How can a binder grip a surface that is both strongly acidic and partly oily? This site on a HEPN domain-containing protein from Rhodothermales mixes aspartates and glutamates with a tyrosine, leucines and arginines, beside a patch of hydrophobic side chains. Covering nonpolar groups is generally favorable, but taking water away from a charge is costly unless another partner replaces it.

Target sequence: MSETSKSGEDPTEALLQKANQALDDASYLLEDDRVEAAMNRAYYAAFHAARAALLTEGEEPTSHAGILSRFSYHFVRTGRISEEVGKVLARAETDRNRADYDAFSVFEIQAAEDLVGDVSQFIEAVGQVIKNHRE

The starting design is a three-helix minibinder of 91 residues: DDEEEMFRMMKKVFREIENGEEVDPEELEEVIEHIKERIEESMELIARAMEEAKEETDPELKEKYRTGIMLLIANLFKKLFRLAQLLKVAQ

In silico complex, binder last:
Amino acid sequence: MSETSKSGEDPTEALLQKANQALDDASYLLEDDRVEAAMNRAYYAAFHAARAALLTEGEEPTSHAGILSRFSYHFVRTGRISEEVGKVLARAETDRNRADYDAFSVFEIQAAEDLVGDVSQFIEAVGQVIKNHRE
Amino acid sequence: DDEEEMFRMMKKVFREIENGEEVDPEELEEVIEHIKERIEESMELIARAMEEAKEETDPELKEKYRTGIMLLIANLFKKLFRLAQLLKVAQ
């Protein structure tokens, strides 16, 4: 008796994979001194991870505001993810929007490195929440 | 655009090197030239930031210069390492 596996069809894991890929892209772009592009990829990474977490609650909001609101409701306000880690989701959007359109400066590369690091911690925390859910 | 195309080409080339796969010689040369240009630009930016830091008197901004310059230098070394990987394959 053989079981058919659904290869590549776990949507929560697919979103986590997209989050990790976007974060890797952000790191490559920073190495190439492309700060604005790196921050955009970090934003994308954070939101894919948030969507993965929300899928475990049966939710699929399609707007930035919806993702922020429902993520806070399910994970931050409940203490499943700390407020410090969870606010990275809102900050990623703010930092991306503040990136200068034609400015490259020593200060902006520090901000991008900080964001990439904080998003990495955010993705790790989301991964743990998802793992705990599946126990 | 050209920047997105170069980014995709870089990822492809480095993935092929990591996997021991054959790399298109024209793509290899383009990535090499790109990284050389970024190394030159990085060195110029570091030099400029160091001169600006000398003139800065605000302790908080001086600290931001210090940490930013350290990050730029770290990224320069990463570019040099990547260039060395490419040149090894190119020979």

No experiment stands behind the structures or binding outcomes here; all are computed predictions. Each mutant is made from the running best and compared with it. Residues belong to the binder unless labelled as the target's.

## Mutant 1: positions 34 and 78

If H34->S + K78->L is engineered into this binder, the target is predicted to find it much the same partner. On helix 2, serine gives up the histidine's hydrogen bond and packing with target D32, while on helix 3, leucine rests against target E31 as lysine does. Neither original side chain seems essential. The starting design remains the running best.

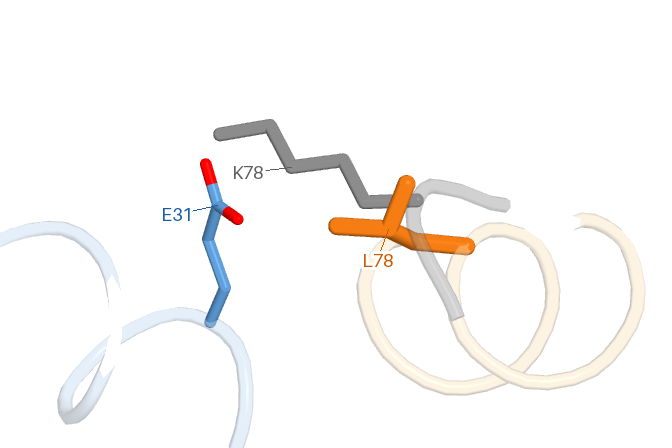
K78->L beside target E31, with the old side chain gray, the new one orange and the target's residues blue. Here and below, any dashes link polar atoms that lie close in one sampled model; the text follows the consensus of the predictions, so the two can differ.

## Mutant 2: positions 3, 49 and 82

Let's talk about E3->R + A49->Y + R82->Q. It badly hurts predicted binding, and the mutant cannot be placed reliably on the target. In the running best, E3 pairs with target R34, A49 sits against target V106, and R82 engages target Y28 and E31. Charge repulsion, crowding or a lost salt bridge could each be responsible.

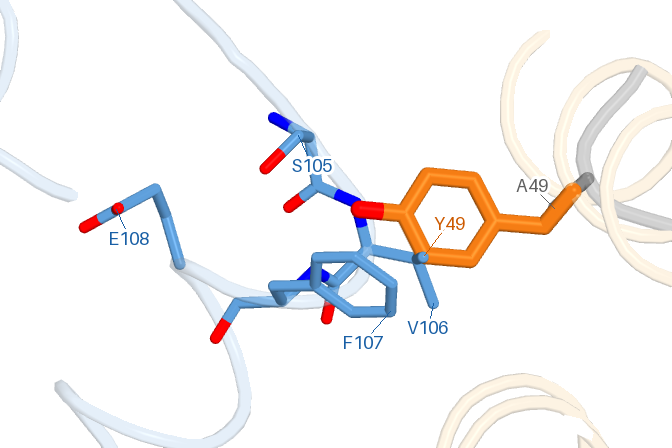
A49->Y near target V106 and F107, overlaid on the earlier design's pose.

## Mutant 3: positions 48, 64 and 69

The modelled interaction between the target and the R48->E + K64->F + I69->A mutant suffers greatly, leaving no trustworthy arrangement. Beforehand, K64 lies against target F107, while R48 and I69 only graze target F104 and V106, respectively. These modest contacts do not explain so large a loss.

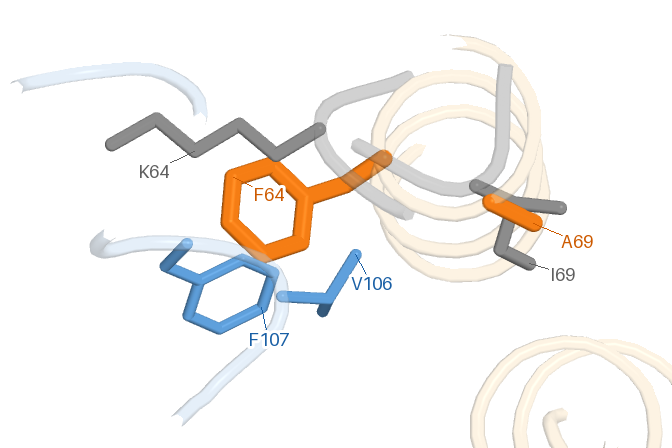
K64->F + I69->A near target V106 and F107, overlaid on the earlier design's pose.

## Mutant 4: positions 1, 68 and 71

D1->S + G68->A + L71->I in the binder: predicted to be on par with the running best. Position 1 makes no lasting contact either way. Alanine's methyl meets target V106, and isoleucine adds target I109 to the leucine's contacts with target Q110 and E113. However, L72 loses target F104 and V106, perhaps cancelling the gains. The mutant is not kept.

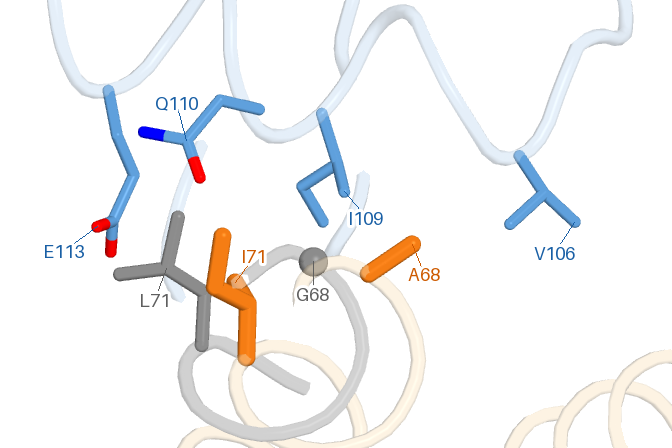
L71->I + G68->A with target V106, I109, Q110 and E113.

## Mutant 5: positions 11 and 82

The computed outcome of K11->H + R82->Y for engagement of the target is a large loss, with no dependable pose. K11 and R82 originally form salt bridges to target D25 and E31, respectively. Their largely neutral replacements probably complement this acidic stretch poorly, though the two effects cannot be separated.

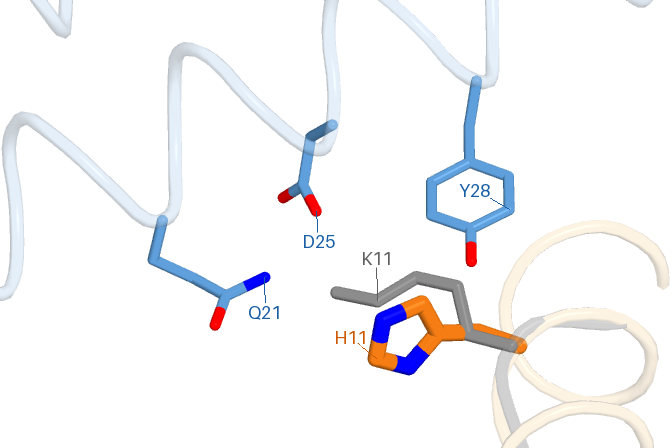
K11->H near target Q21, D25 and Y28, overlaid on the earlier design's pose.

## Mutant 6: position 75

With N75->H built in, the target is expected to find the binder a tighter partner. This helix 3 histidine keeps the asparagine's hydrogen bond to the backbone of target L30, adds one to target D33, and nestles against target L30, E31 and I109. A ring that both packs and hydrogen bonds appears to suit this mixed surface, even though R38 loses its salt bridge to target D32. This becomes the running best.

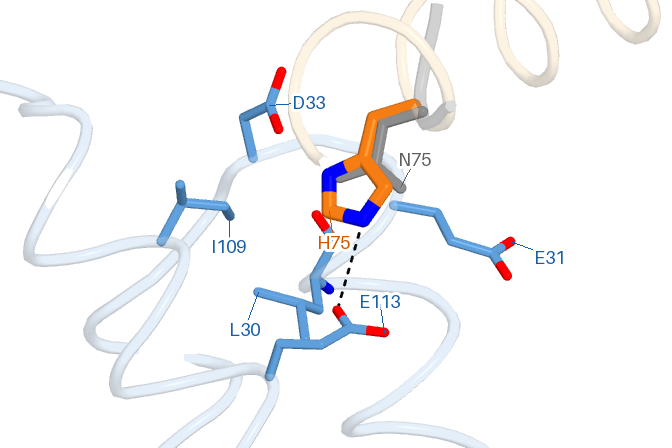
N75->H among target L30, E31, D33, I109 and E113.

## Mutant 7: positions 7, 64 and 68

Consider F7->L + K64->R + G68->A. It helps predicted binding. Leucine retains the phenylalanine's contacts with target D25, Y28 and L29, arginine stays on target F107, and alanine firms up glycine's faint contact with target V106. K11 also gains a salt bridge to target D24. No single mutation can take the credit, and all three are carried forward.

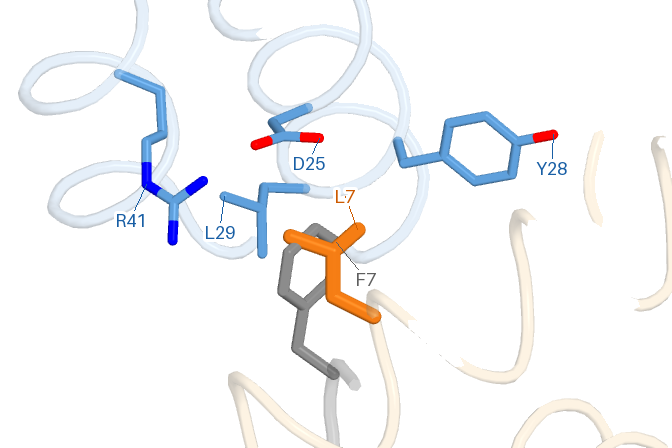
F7->L beside target D25, Y28, L29 and R41.

## Mutant 8: position 7

The predicted interaction between the target and the L7->W mutant suffers. Tryptophan keeps target D25 and L29 but trades target Y28 for target R41, and both E3 and K11 lose some packing. The bulky ring may disturb how helix 1 sits, and L7 stays.

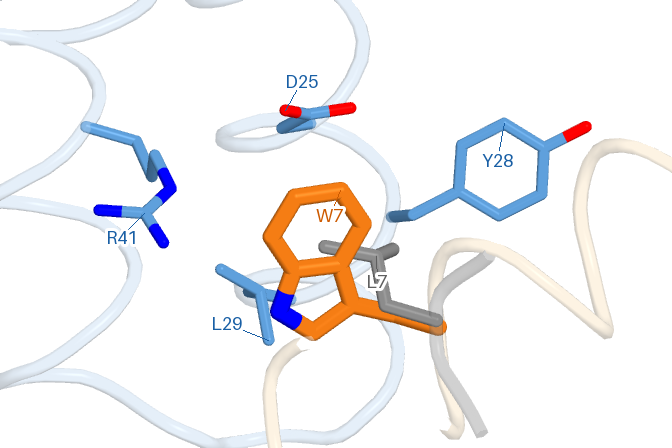
L7->W beside target D25, Y28, L29 and R41.

## Mutant 9: position 4

E4->W in the binder: expected to bind about as well as the running best. A salt bridge to target R41 gives way to packing against target L29 and R41, and E3 pairs with target R34. One kind of contact seems to compensate for another, and E4 is retained.

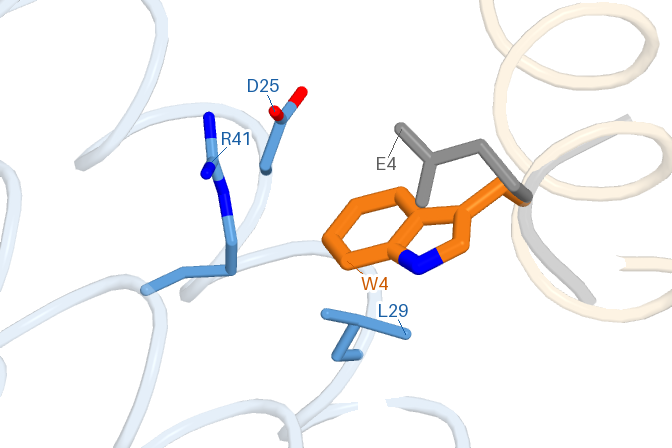
E4->W near target D25, L29 and R41.

## Mutant 10: positions 38 and 78

For R38->E + K78->Y, the computed outcome is a loss of engagement. Position 38 faces opposite charges, target D32 and R34. Glutamate turns repulsion from target R34 into a salt bridge but puts a like charge beside target D32, possibly just moving the conflict. Tyrosine still touches target E31, without lysine's positive charge. Either mutation could be at fault.

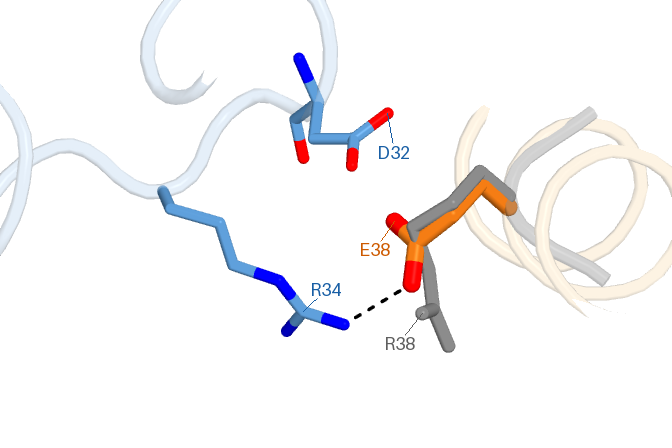
R38->E with target D32 and R34.

## Mutant 11: position 71

If L71->H is introduced, the target is predicted to find the binder a looser partner. Histidine keeps target Q110 and E113 and reaches target I109, but H75 loses its own contact there, and E41 loses a salt bridge to target R34. Since isoleucine is tolerated in mutant 4, this position may prefer an aliphatic side chain.

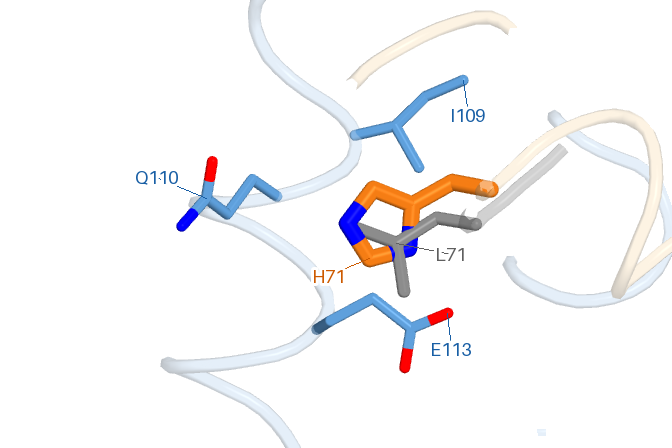
L71->H against target I109, Q110 and E113.

## Mutant 12: positions 14, 75 and 78

Now take F14->W + H75->L + K78->R. It hurts modelled binding. Tryptophan makes fuller contact with target Y28, though R82 loses its hold on that ring, and arginine 78 adds a salt bridge to target E31. Leucine 75 keeps only target I109, forfeiting hydrogen bonds to target D33, E113 and the L30 backbone. That lost network is a plausible cause, although it is not tested alone.

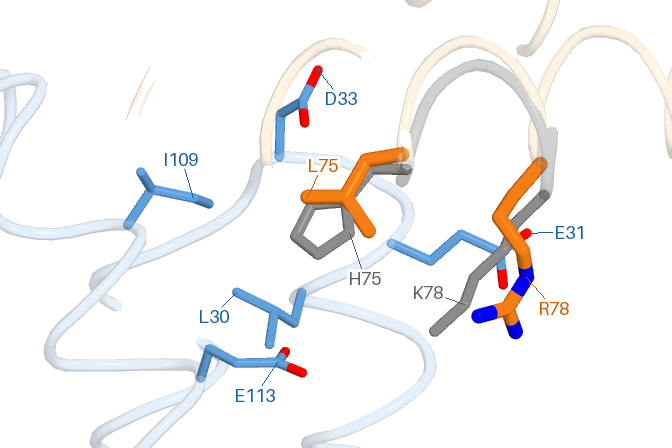
H75->L + K78->R with target L30, E31, D33, I109 and E113.

## Mutant 13: positions 7, 11 and 82

The computed interaction between the target and the L7->F + K11->Q + R82->E mutant suffers severely, and its bound position becomes uncertain. Phenylalanine at 7 is compatible with earlier poses, so suspicion falls on the charges. Glutamine cannot reproduce K11's salt bridges to target D24 and D25, and glutamate would likely repel target E31, the partner of R82.

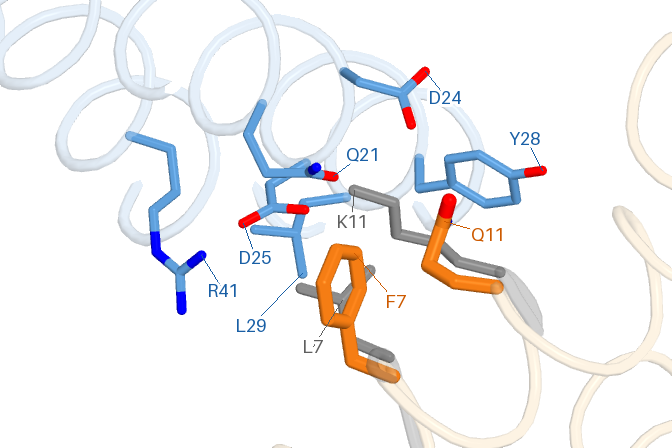
L7->F + K11->Q near target D24, D25, Y28 and L29, overlaid on the earlier design's pose.

## Mutant 14: positions 42, 61 and 65

S42->A + L61->T + Y65->N: predicted to give a poorer binder than the running best. Position 42 only brushes target D33 in either form. Threonine loses the leucine's contact with target F107, while asparagine keeps that ring but loses target V106. R64 and A68 also let go of this hydrophobic patch, suggesting that small polar side chains cover it poorly.

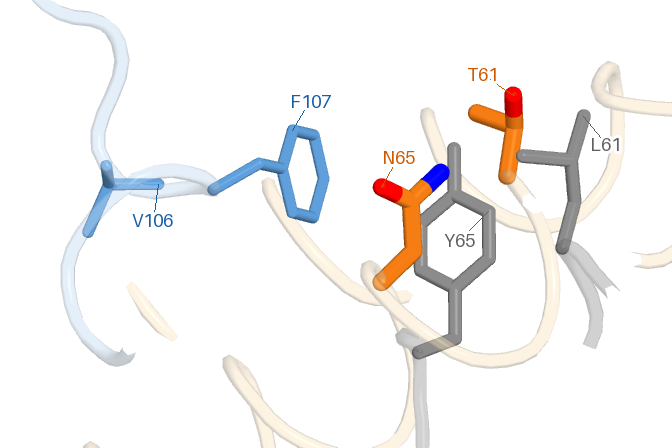
Y65->N + L61->T beside target V106 and F107.

## Mutant 15: position 78

The predicted outcome of K78->A for engagement of the target is essentially no change. Alanine still touches target E31, and R82 gains packing there. The lysine's length and charge therefore seem dispensable, although the running best keeps K78.

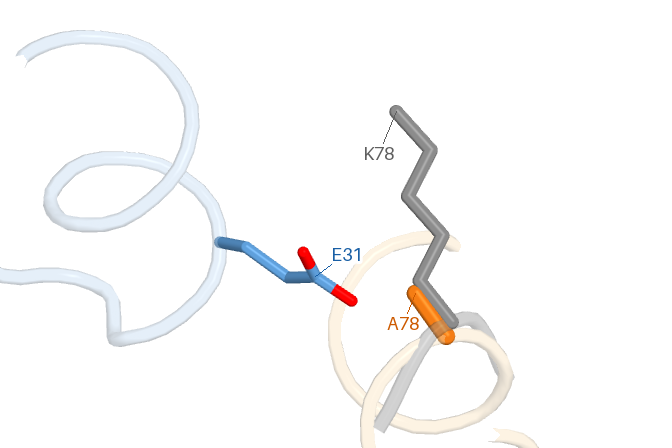
K78->A next to target E31.

## Mutant 16: positions 10 and 14

If M10->K + F14->M is engineered into helix 1, the target is expected to find a tighter partner. Where M10 only skims target D32, lysine forms a salt bridge with it and lies against target Y28. Position 14 remains in marginal contact with target Y28. Lysine's charged tip and hydrocarbon stem offer the likelier explanation, but the mutations arrive together, and both enter the running best.

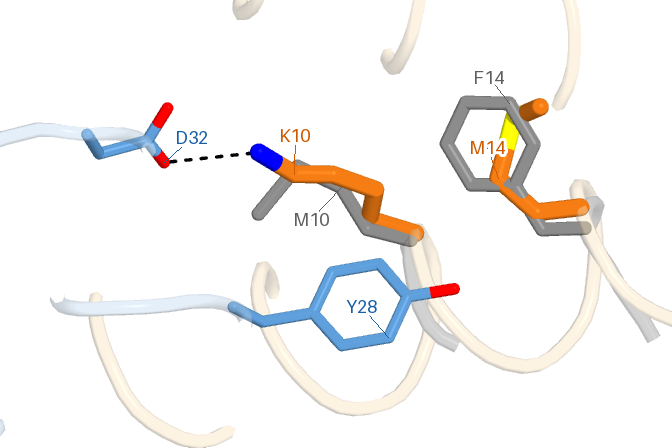
M10->K + F14->M with target Y28 and D32.

## Mutant 17: positions 10 and 68

Let's talk about K10->L + A68->S. It weakens predicted binding. Leucine preserves packing against target Y28 but loses the salt bridge to target D32. Serine stays against target V106 and adds a hydrogen bond to its backbone. The missing charge may outweigh that bond, or burying a hydroxyl may carry its own cost.

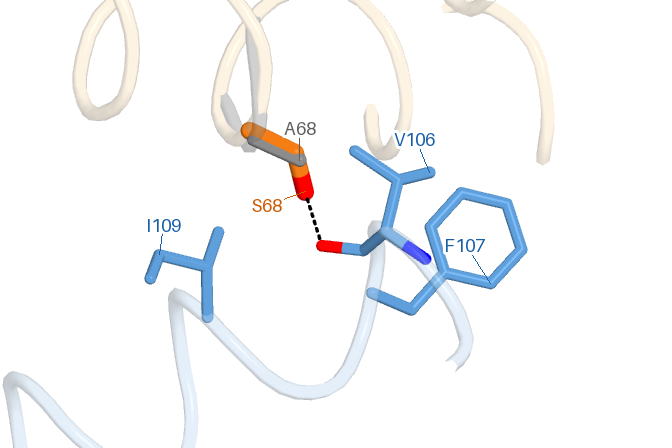
A68->S near target V106, F107 and I109.

## What the target wants

The best design overall is mutant 16, which carries F7->L + M10->K + F14->M + K64->R + G68->A + N75->H. It is predicted to bind far better than the start, with a confidently modelled interface.

Final sequence: DDEEEMLRMKKKVMREIENGEEVDPEELEEVIEHIKERIEESMELIARAMEEAKEETDPELKERYRTAIMLLIAHLFKKLFRLAQLLKVAQ

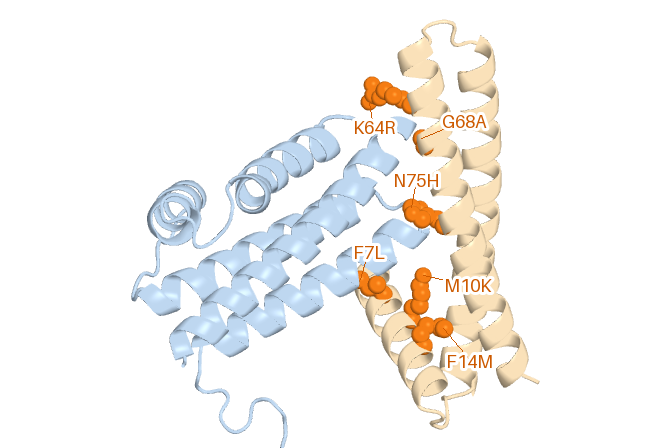
The whole final complex, with the target pale blue, the binder pale orange and side chains that differ from the start as orange spheres.

The predictions favor long, positive side chains along the acidic stretch: K10 for target D32, K11 for target D24 and D25, and R82 for target E31, each also leaning on target Y28. K79 pairs with target D33, though its importance is untested. Between the acidic and hydrophobic regions, they favor histidine at 75, which combines hydrogen bonding with packing.

Nonpolar contacts complete the interface. L7 fits against target Y28 and L29, while L45, L61, Y65, A68, L71 and L72 cover target F104, V106, F107 and I109. Positions 4, 34 and 78 appear more forgiving.

The predictions argue against tryptophan at 7 and histidine at 71. Less directly, since these changes come in combination, they discourage removing positive charge at 10, 11 or 82, placing leucine at 75, and putting small polar residues at 61 and 65. A new contact is no guarantee of better predicted binding, so weigh it against what its neighbors lose.